# Nanobody design against the PTS EIIB type-4 domain-containing protein from Eubacteriales

The target is a PTS EIIB type-4 domain-containing protein, and the binder is a nanobody. Residues are numbered sequentially along each chain. No lab measurement stands behind this review: the structures are computed, and each effect on binding is judged from a prediction model's view of the interface.

Target sequence: MSIIHVRIDDRLVHGQVAMIWTNVLSATRIMVVDDEASKSDIKKMSLKLATPNGVSLSVLTIEAASKRIHEGVYEGQRVLLVIKSPENLLRLIKYGVDITEANLGNLTAKDGLHHFSNTIIMNDEQVNVCKQLRKLDVKLTMQVLPTDDASEVII

Starting binder sequence: QVQLVESGGGLVQAGGSLKVSCAASGRTSRIFLTAWFRQAPGKEREFVSGINTDGNIKYADSVKGRFTISRDNTKNTVSLQMDSLKPEDTAVYYCAAAKVIGRPMDVESNYDYWGQGTQVTVSS

Co-folded model of the target and the binder:
């Protein structure tokens, strides 16, 4: 599998955090898996502008991403997979993508009552999806920057 | 390792009803699709109905309106309620399960696990 890191970020590809992560990981490709963004020329352009020079960008539906990963299209690349929510990660796993670990990079639900860190605030529905991911043996971590210590989410 | 065990088969008169159930045990957390197939003597096995964990359901045309598939997640059980049974429904009914949902439900090769089957016989 060519996916070297999975980041959950409700902003998808955002600012210098994405640049720092791609540099530290030596990522050659950012794969944004998002059905809505894949259908929006404006959102795809915004994501392209936020993508570091020298790094390829794919913006794919969940179904298309699962197909390309299964077909080995990215074999030999270093892929940073970015997804906006725990729900979409669960859907990607159901499509047959073998993901065993994901980093909660940014989730700031406005109606969130569950504070796990300054950048990870979830509502009840999101917590429940994270419990489902844990039952599937997906390790969930919190790490904003690669230089930070990673903390495991205990739910 | 997942084991599937069917139950509820038997003999029933035409026009009657029967419910078959599929119980899954073992490492079931990544079973996202469950389906029923059936095989009559001398015929190829055919798709009957499927249900996935997103709530999508499919029926073969020959059973639509007469059969109802349902899932009980607390018991890890998928059931098929068969109403208005016909002699043509006589078959061994097999439960099948898959670890993915993004592929056609009616293709046997998409299923990872199979039960031993339960006999349903519909007399005229």
């Amino acid at each position: 599998m060519s996916i070297i890191h999975v980041r959950i970020d409700d902003r998808l590809v955002h600012g210098q955090v994405a640049m720092i992560w791609t540099n530290v990981l030596s990522a050659t490709r950012i794969m944004v898996v998002d059905d809505e963004a894949s259908k929006s020329d404006i959102k795809k352009m915004s994501l392209k502008l936020a993508t570091p020079n020298g790094v390829s960008l794919s913006v794919l539906t969940i179904e298309a991403a699962s197909k390309r990963i299964h077909e080995g299209v990215y074999e030999g690349q270093r892929v940073l997979l970015v997804i906006k929510s725990p729900e979409n990660l669960l859907r990607l796993i159901k499509y047959g993508v073998d993901i065993t670990e994901a980093n909660l990079g940014n989730l700031t639900a406005k109606d969130g009552l569950h504070h796990f860190s300054n950048t990870i605030i979830m509502n009840d529905e999101q917590v429940n999806v994270c419990k489902q991911l844990r039952k599937l043996d997906v390790k969930l971590t919190m790490q904003v920057l690669p230089t930070d210590d990673a903390s495991e989410v205990i739910i | 390792q997942v084991q599937l065990v069917e139950s509820g088969g038997g003999l029933v008169q035409a026009g009657g009803s029967l419910k078959v159930s599929c119980a899954a045990s073992g490492r079931t957390s990544r079973i996202f699709l469950t389906a029923w197939f059936r095989q009559a003597p001398g015929k190829e096995r055919e798709f009957v109905s499927g249900i996935n964990t997103d709530g999508n359901i499919k029926y073969a045309d020959s059973v639509k309106g007469r059969f109802t598939i349902s899932r009980d997640n607390t018991k890890n059980t998928v059931s098929l309620q068969m109403d208005s049974l016909k002699p043509e429904d006589t078959a061994v009914y097999y439960c099948a399960a898959a670890k993915v949902i993004g592929r056609p439900m009616d293709v046997e090769s998409n299923y990872d696990y199979w039960g031993q089957g339960t006999q349903v016989t519909v007399s005229s």

## 1. F32Y, V100G and G102L

Were the binder to take on F32Y, V100G and G102L together, the predicted result would be a loss of binding. The starting design stays the current lead. Phe32 is in CDR1; Val100 and Gly102 are in CDR3. The model places neither version confidently, so contacts cannot explain the drop. Chemically, Tyr32 adds a hydroxyl to the ring, Gly100 gives up a side chain and Leu102 introduces one. The candidate does not show which change matters.

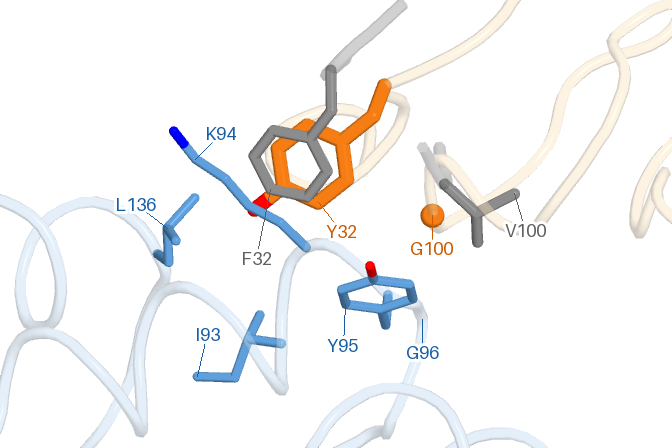
F32Y and V100G near target residues Ile93, Lys94, Tyr95, Gly96 and Leu136, with old side chains gray, new ones orange and the target's residues blue. In every panel, a dashed line is a polar contact in that particular model; the discussion ignores those that don't recur across predictions.

## 2. I101F

The I101F variant's engagement with the target likely remains steady, so the lead is unchanged. Ile101, in CDR3, has no reliable placement in the lead. Phe101 does: its backbone hydrogen-bonds with the backbone of the target's Lys94, and its side chain lies against that same residue. An aromatic ring can rest on the carbon chain of a lysine, which probably makes Phe tolerable here, but the clearer contacts bring no predicted gain.

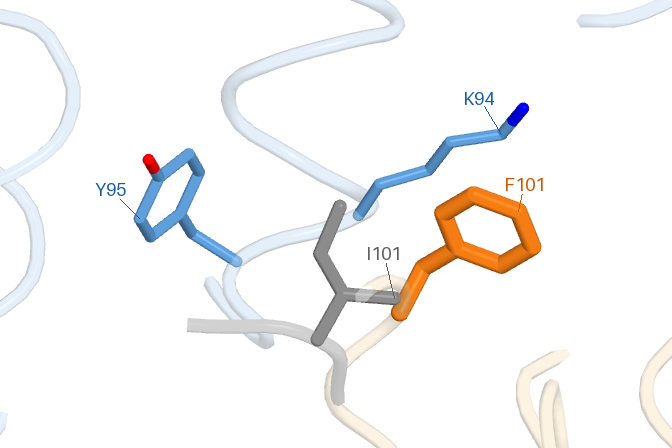
I101F beside target residues Lys94 and Tyr95.

## 3. F32Y

With F32Y alone, the binder is expected to bind less tightly, and the lead stays as it is. This CDR1 change keeps the aromatic ring and adds one polar hydroxyl. Neither Phe32 nor Tyr32 is confidently placed, so no contact accounts for the result. One inference is that the added polarity is unwelcome. F32Y is unfavorable by itself, but that does not settle what V100G or G102L contributed earlier.

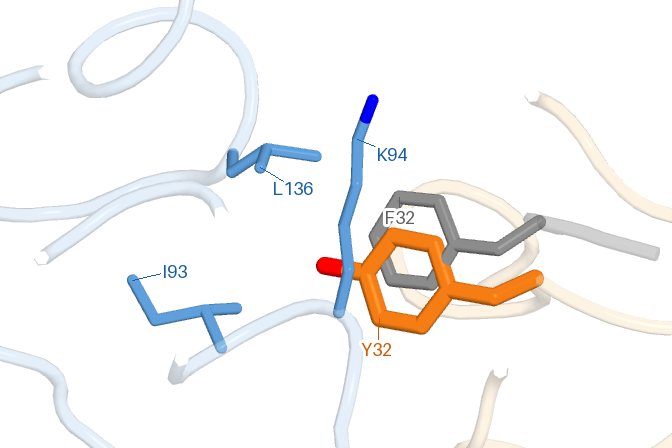
F32Y near target residues Ile93, Lys94 and Leu136.

## 4. R30V, F32D and G102N

Computationally, the binder carrying R30V, F32D and G102N binds unfavorably compared with the current lead, which is kept. In CDR1, Val30 removes a positive charge and Asp32 replaces an aromatic ring with a negative charge. In CDR3, Asn102 puts a polar side chain where glycine had none. None of these positions is confidently placed before or after, so the contacts are silent and the blame cannot be divided.

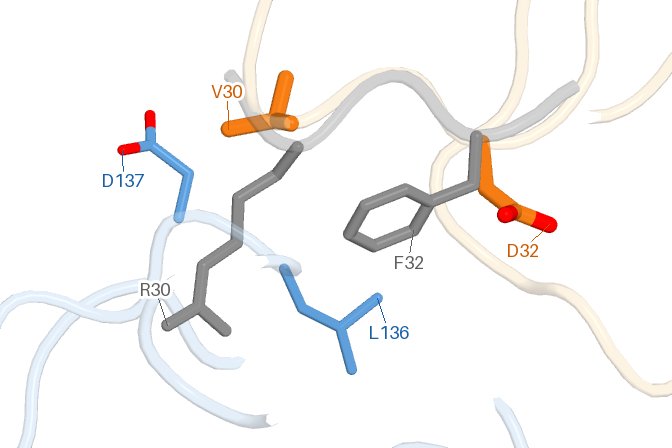
R30V and F32D near target residues Leu136 and Asp137, with the old binder laid onto the new pose.

## 5. R30L

Against the current lead, the R30L variant is predicted to lose on affinity, so Arg30 stays. The change swaps a long, positively charged CDR1 side chain for a shorter, greasy one. Neither residue has a dependable position against the target. Loss of the charge is a possible cause, but no modelled contact confirms it.

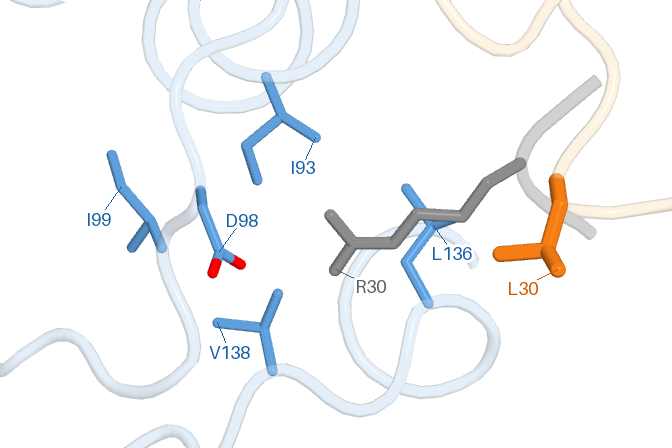
R30L near target residues Ile93, Asp98, Ile99, Leu136 and Val138.

## 6. R30I

The binder is changed by R30I, again in CDR1. What is predicted to follow for binding is no net effect, and the lead is retained. Isoleucine is uncharged and greasy, much like leucine, yet the prediction is milder. With neither Arg30 nor Ile30 confidently positioned, the contacts don't explain the difference. Losing the charge is therefore not enough, on its own, to predict a loss in this starting background.

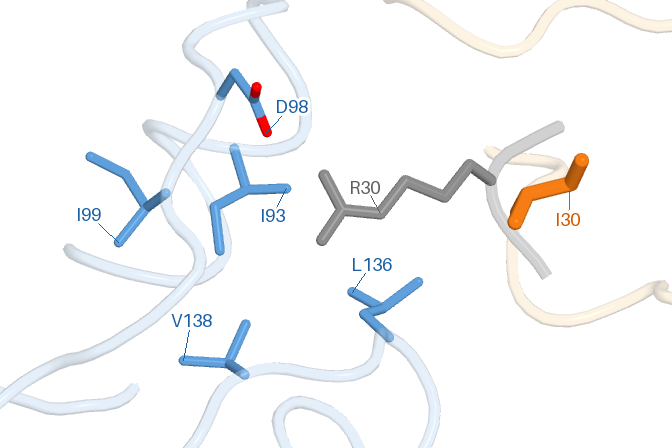
R30I near target residues Ile93, Asp98, Ile99, Leu136 and Val138.

## 7. D106N

Were the binder to take on D106N, the predicted result would be no change in binding; the lead stands. This CDR3 change removes a negative charge while keeping the side chain's size nearly constant. Asp106 has no reliable placement, and Asn106 makes no lasting contact with the target. A position away from the interface would plausibly be this indifferent to charge.

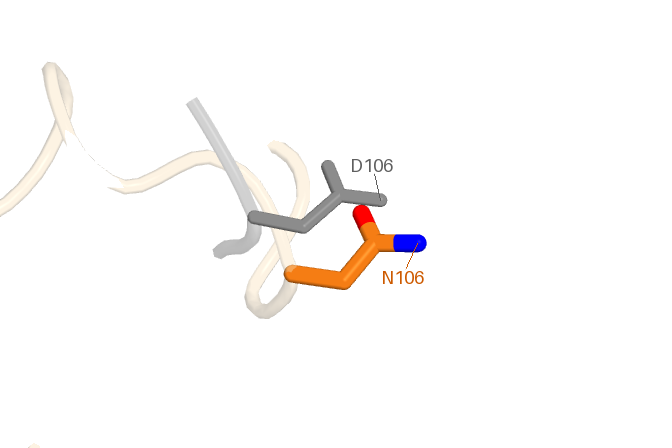
D106N, with no target residue close enough to be drawn.

## 8. F32D

The F32D variant's engagement with the target likely fades, and the lead keeps Phe32. Here the CDR1 ring gives way to a small, negatively charged side chain. No trustworthy contact is available for either residue. The likely problem is the loss of a large aromatic surface. This isolates F32D as unfavorable, though R30V and G102N remain unresolved.

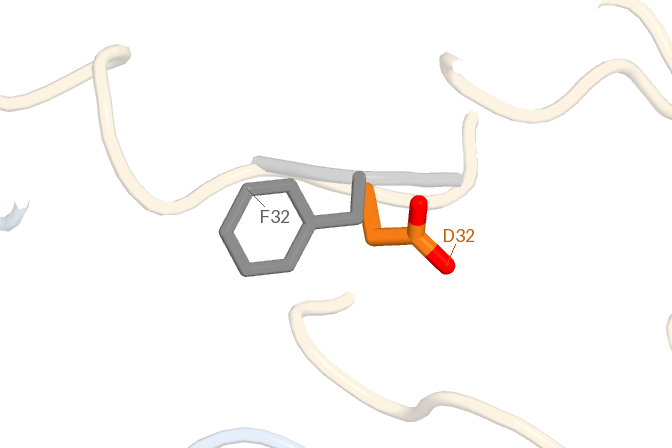
F32D with the old binder laid onto the new pose; no target residue is close enough to be drawn.

## 9. D54S

With D54S, the binder is expected to bind less tightly, so Asp54 remains in the lead. The position is in CDR2, and serine keeps some polarity but drops the negative charge. Neither side chain is confidently placed. The loss would fit a role for that charge, although no contact seen so far demonstrates one.

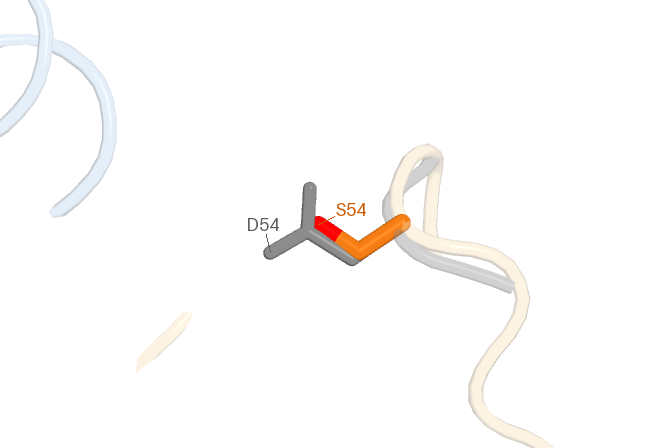
D54S with the old binder laid onto the new pose; no target residue is close enough to be drawn.

## 10. S29T

Computationally, the binder carrying S29T binds favorably compared with the current lead. S29T is carried forward. Ser29, in CDR1, has no confident placement; Thr29 makes only glancing contact with the target's Lys135, Leu136 and Asp137. Threonine keeps serine's hydroxyl and adds a methyl group, which may offer a little more surface. Such light contact explains the gain only in part.

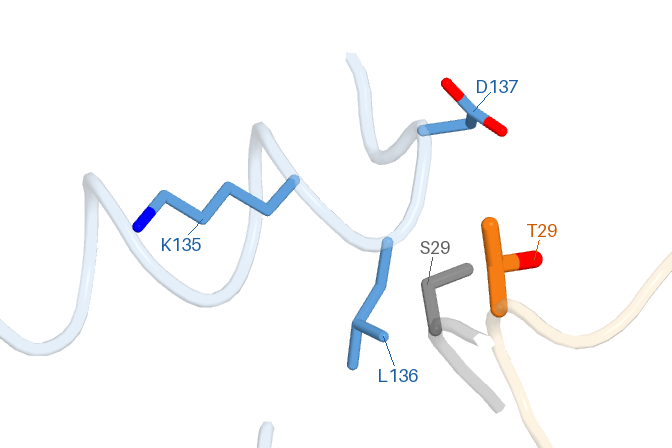
S29T near target residues Lys135, Leu136 and Asp137.

## 11. D54T, I101S and R103H

Against the current lead, the variant with D54T, I101S and R103H is predicted to lose heavily on affinity. The lead is unchanged. In it, CDR2's Asp54 forms a salt bridge with the target's Lys94, while CDR3's Ile101 pairs backbone to backbone with Lys94 and lies against it. Arg103 has no steady contact. All confident placement disappears in the variant. Thr54 cannot supply the negative charge, a plausible contributor, but the three effects are not separated.

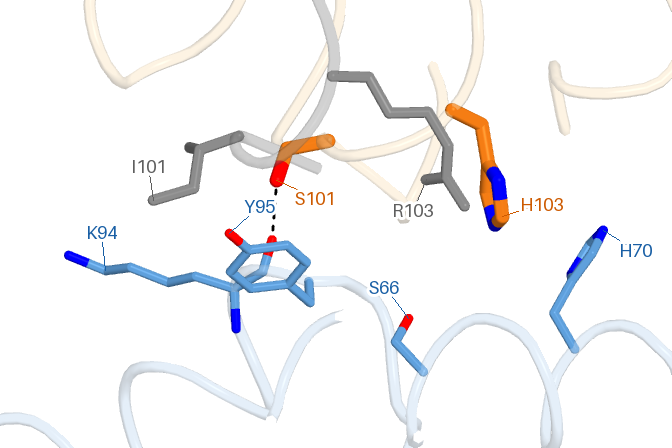
I101S and R103H near target residues Ser66, His70, Lys94 and Tyr95.

## 12. T53V

The binder is changed by T53V, in CDR2. What is predicted to follow for binding is enhancement, and T53V joins S29T in the lead. Thr53 hydrogen-bonds to the target's Lys94; Val53 instead rests against that lysine. Elsewhere, the binder's Ile101 gains contact with the target's Tyr95. The trade suggests that greasy contact with lysine's carbon chain can be worth more here than one hydrogen bond.

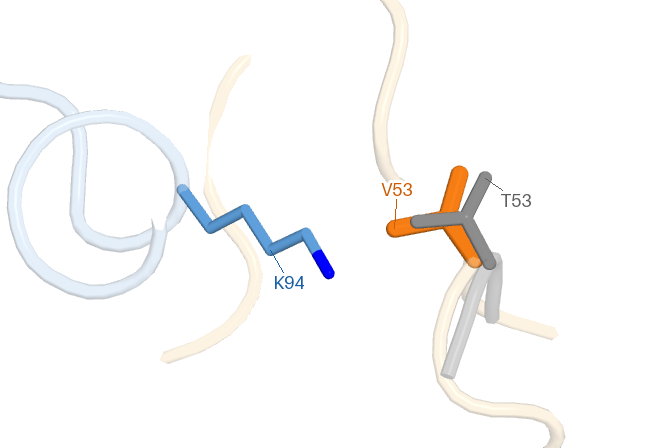
T53V beside target residue Lys94.

## 13. R30K

Were the binder to take on R30K, the predicted result would be a large loss of binding, so the lead keeps arginine. In CDR1, Arg30 lies against the target's Ile93, forms a salt bridge with Asp98, and uses its side chain to hydrogen-bond to the backbone of Ile99 and Leu136. Lys30 has no confident placement. Lysine retains the positive charge but has fewer hydrogen-bonding groups, so charge alone probably cannot replace arginine in this lead.

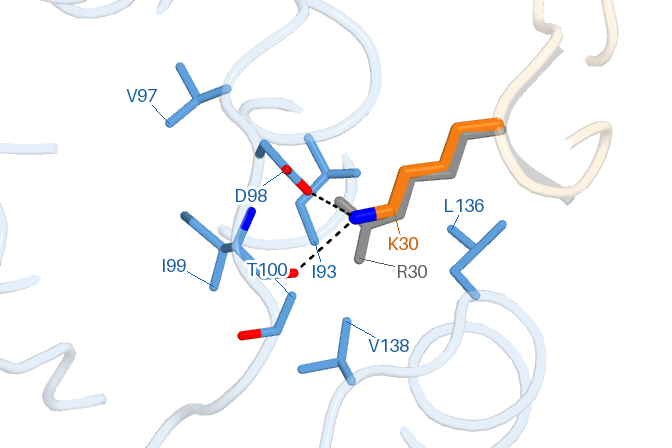
R30K near target residues Ile93, Val97, Asp98, Ile99, Thr100, Leu136 and Val138.

## 14. T29M

The T29M variant's engagement with the target likely fades sharply, and Thr29 stays in the lead. Thr29 only grazes the target's Lys135, Leu136 and Asp137 from CDR1, and Met29 has no dependable pose. Methionine is longer and lacks the hydroxyl, so size or lost polarity may be at fault. The light original contacts do not fully explain so large a predicted drop.

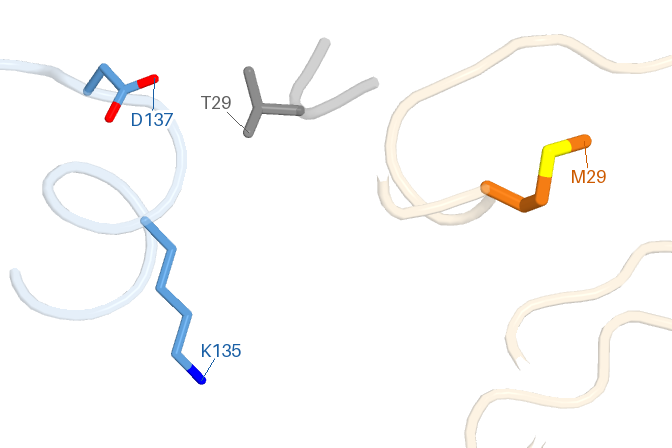
T29M near target residues Lys135 and Asp137, with the variant laid onto the earlier design's pose.

## 15. V53S, I101F and V107I

With V53S, I101F and V107I, the binder is expected to bind far less tightly; none is carried forward. CDR2's Val53 lies against the target's Lys94. In CDR3, Ile101 pairs with Lys94 through the backbone and touches both Lys94 and Tyr95, while Val107 has no steady contact. The variant loses its confident pose. Ser53 offers less greasy surface, a possible contributor, but the changes are not isolated.

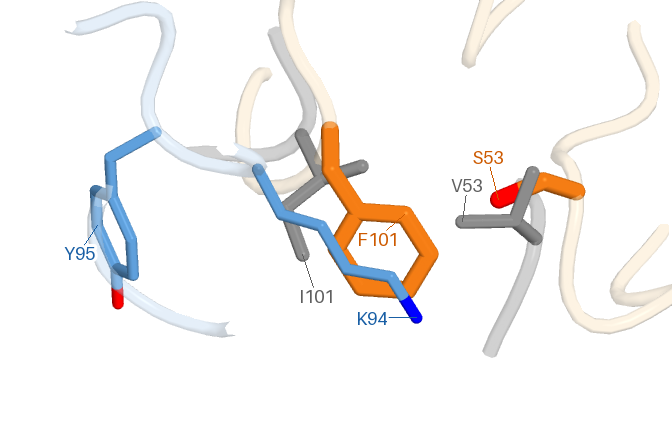
V53S and I101F near target residues Lys94 and Tyr95.

## 16. K99N, V100G and I101F

Computationally, the binder carrying K99N, V100G and I101F binds favorably compared with the current lead, and all three CDR3 changes are carried forward. Residue 99 grazes the target's Ile93, Lys94 and Gly96 before and after. Val100 rests on Tyr95 and Gly96, whereas Gly100 only skims Lys94, Tyr95 and Gly96. Phe101 keeps Ile101's backbone pairing with Lys94 and its contact with Lys94 and Tyr95. Phe101's larger aromatic surface may compensate for the smaller Gly100, but credit belongs to the set.

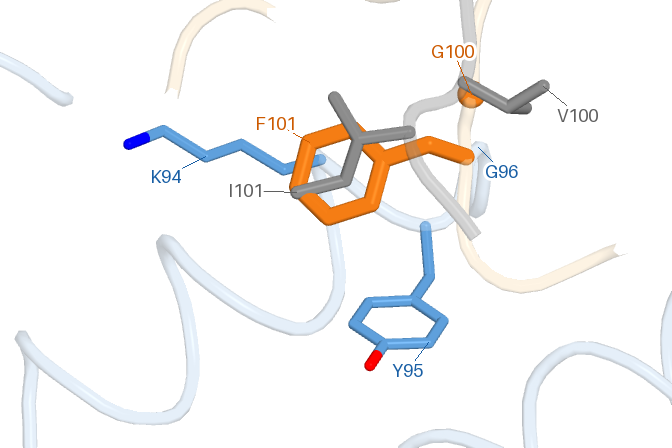
V100G and I101F near target residues Lys94, Tyr95 and Gly96.

## 17. R103H

Against the current lead, the R103H variant is predicted to lose on affinity, so Arg103 remains. This CDR3 arginine lightly touches the target's His70; His103 makes no steady contact. The binder's Phe101 also loses its contact with the target's Tyr95. Histidine is shorter than arginine, which may explain the lost reach, and the effect seems to extend to the neighboring aromatic contact.

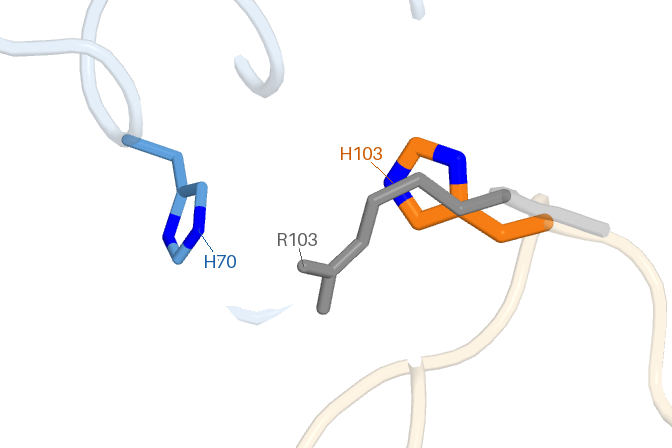
R103H beside target residue His70.

## 18. T29I, F32Q and G100R

The binder is changed by T29I, F32Q and G100R. What is predicted to follow for binding is severe impairment, and the lead is kept. In CDR1, Thr29 grazes the target's Lys135, Leu136 and Asp137, while Phe32 lies against Ile93, Lys94 and Leu136. CDR3's Gly100 skims Lys94, Tyr95 and Gly96. No confident pose survives. Gln32 lacks the aromatic surface, which probably contributes, but the shares of the three changes are unknown.

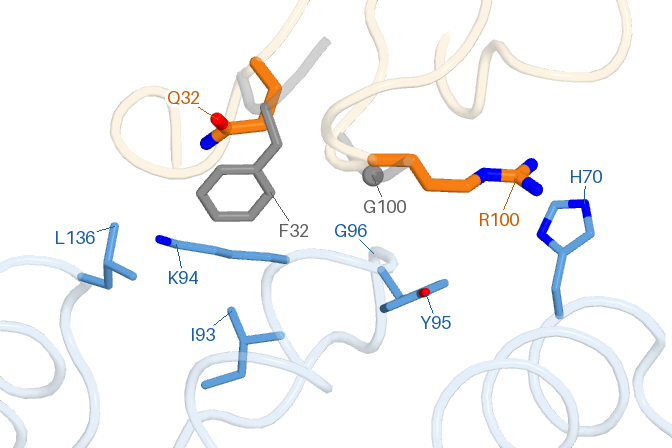
F32Q and G100R near target residues His70, Ile93, Lys94, Tyr95, Gly96 and Leu136.

## The overall best design

The best design carries S29T, T53V, K99N, V100G and I101F. It is predicted to bind far better than the starting design, with moderate confidence in the modelled interface.

Final binder sequence: QVQLVESGGGLVQAGGSLKVSCAASGRTTRIFLTAWFRQAPGKEREFVSGINVDGNIKYADSVKGRFTISRDNTKNTVSLQMDSLKPEDTAVYYCAAANGFGRPMDVESNYDYWGQGTQVTVSS

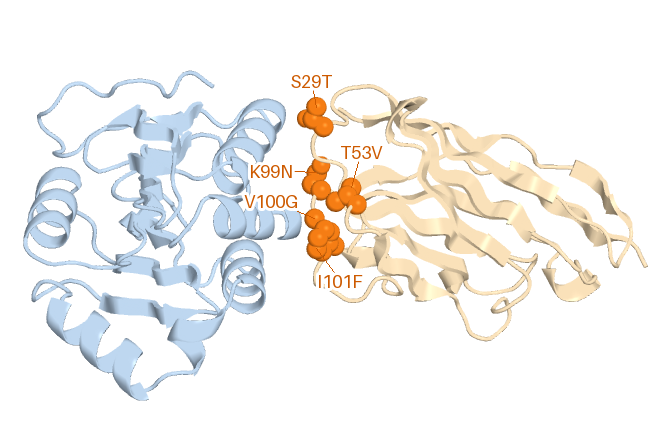
The whole final complex, with the target pale blue, the binder pale orange and the side chains that differ from the start shown as orange spheres.

## What this target wants from a binder

The predictions favor a binder that surrounds the target's Lys94 with complementary chemistry. At position 54, that means a negative charge: Asp54 forms a salt bridge with Lys94, and D54S alone is unfavorable. At position 53, a compact greasy residue is favored, with valine preferred to threonine. Serine there appears only in a failed combination.

Position 32 favors phenylalanine against Ile93, Lys94 and Leu136. Both a hydroxyl on the ring and replacement by aspartate are unfavorable alone. Position 30 favors arginine in the improved lead, where it reaches Asp98 and nearby backbone; lysine is a poor substitute. The evidence from greasy replacements is mixed, since leucine lowers predicted binding in the starting design but isoleucine does not.

At position 101, the backbone pairing with Lys94 and contact with Tyr95 are worth keeping. Phenylalanine is neutral alone in the starting design, and succeeds or fails later depending on its companions. Its partnership with Asn99 and Gly100 is therefore best kept as a set. Threonine is favored at position 29 over serine and methionine, and arginine at 103 over histidine. Position 106 appears tolerant of losing its charge.

The main things to avoid are removing the negative charge at 54, adding polarity at 32, and assuming that matching arginine's charge at 30 is enough.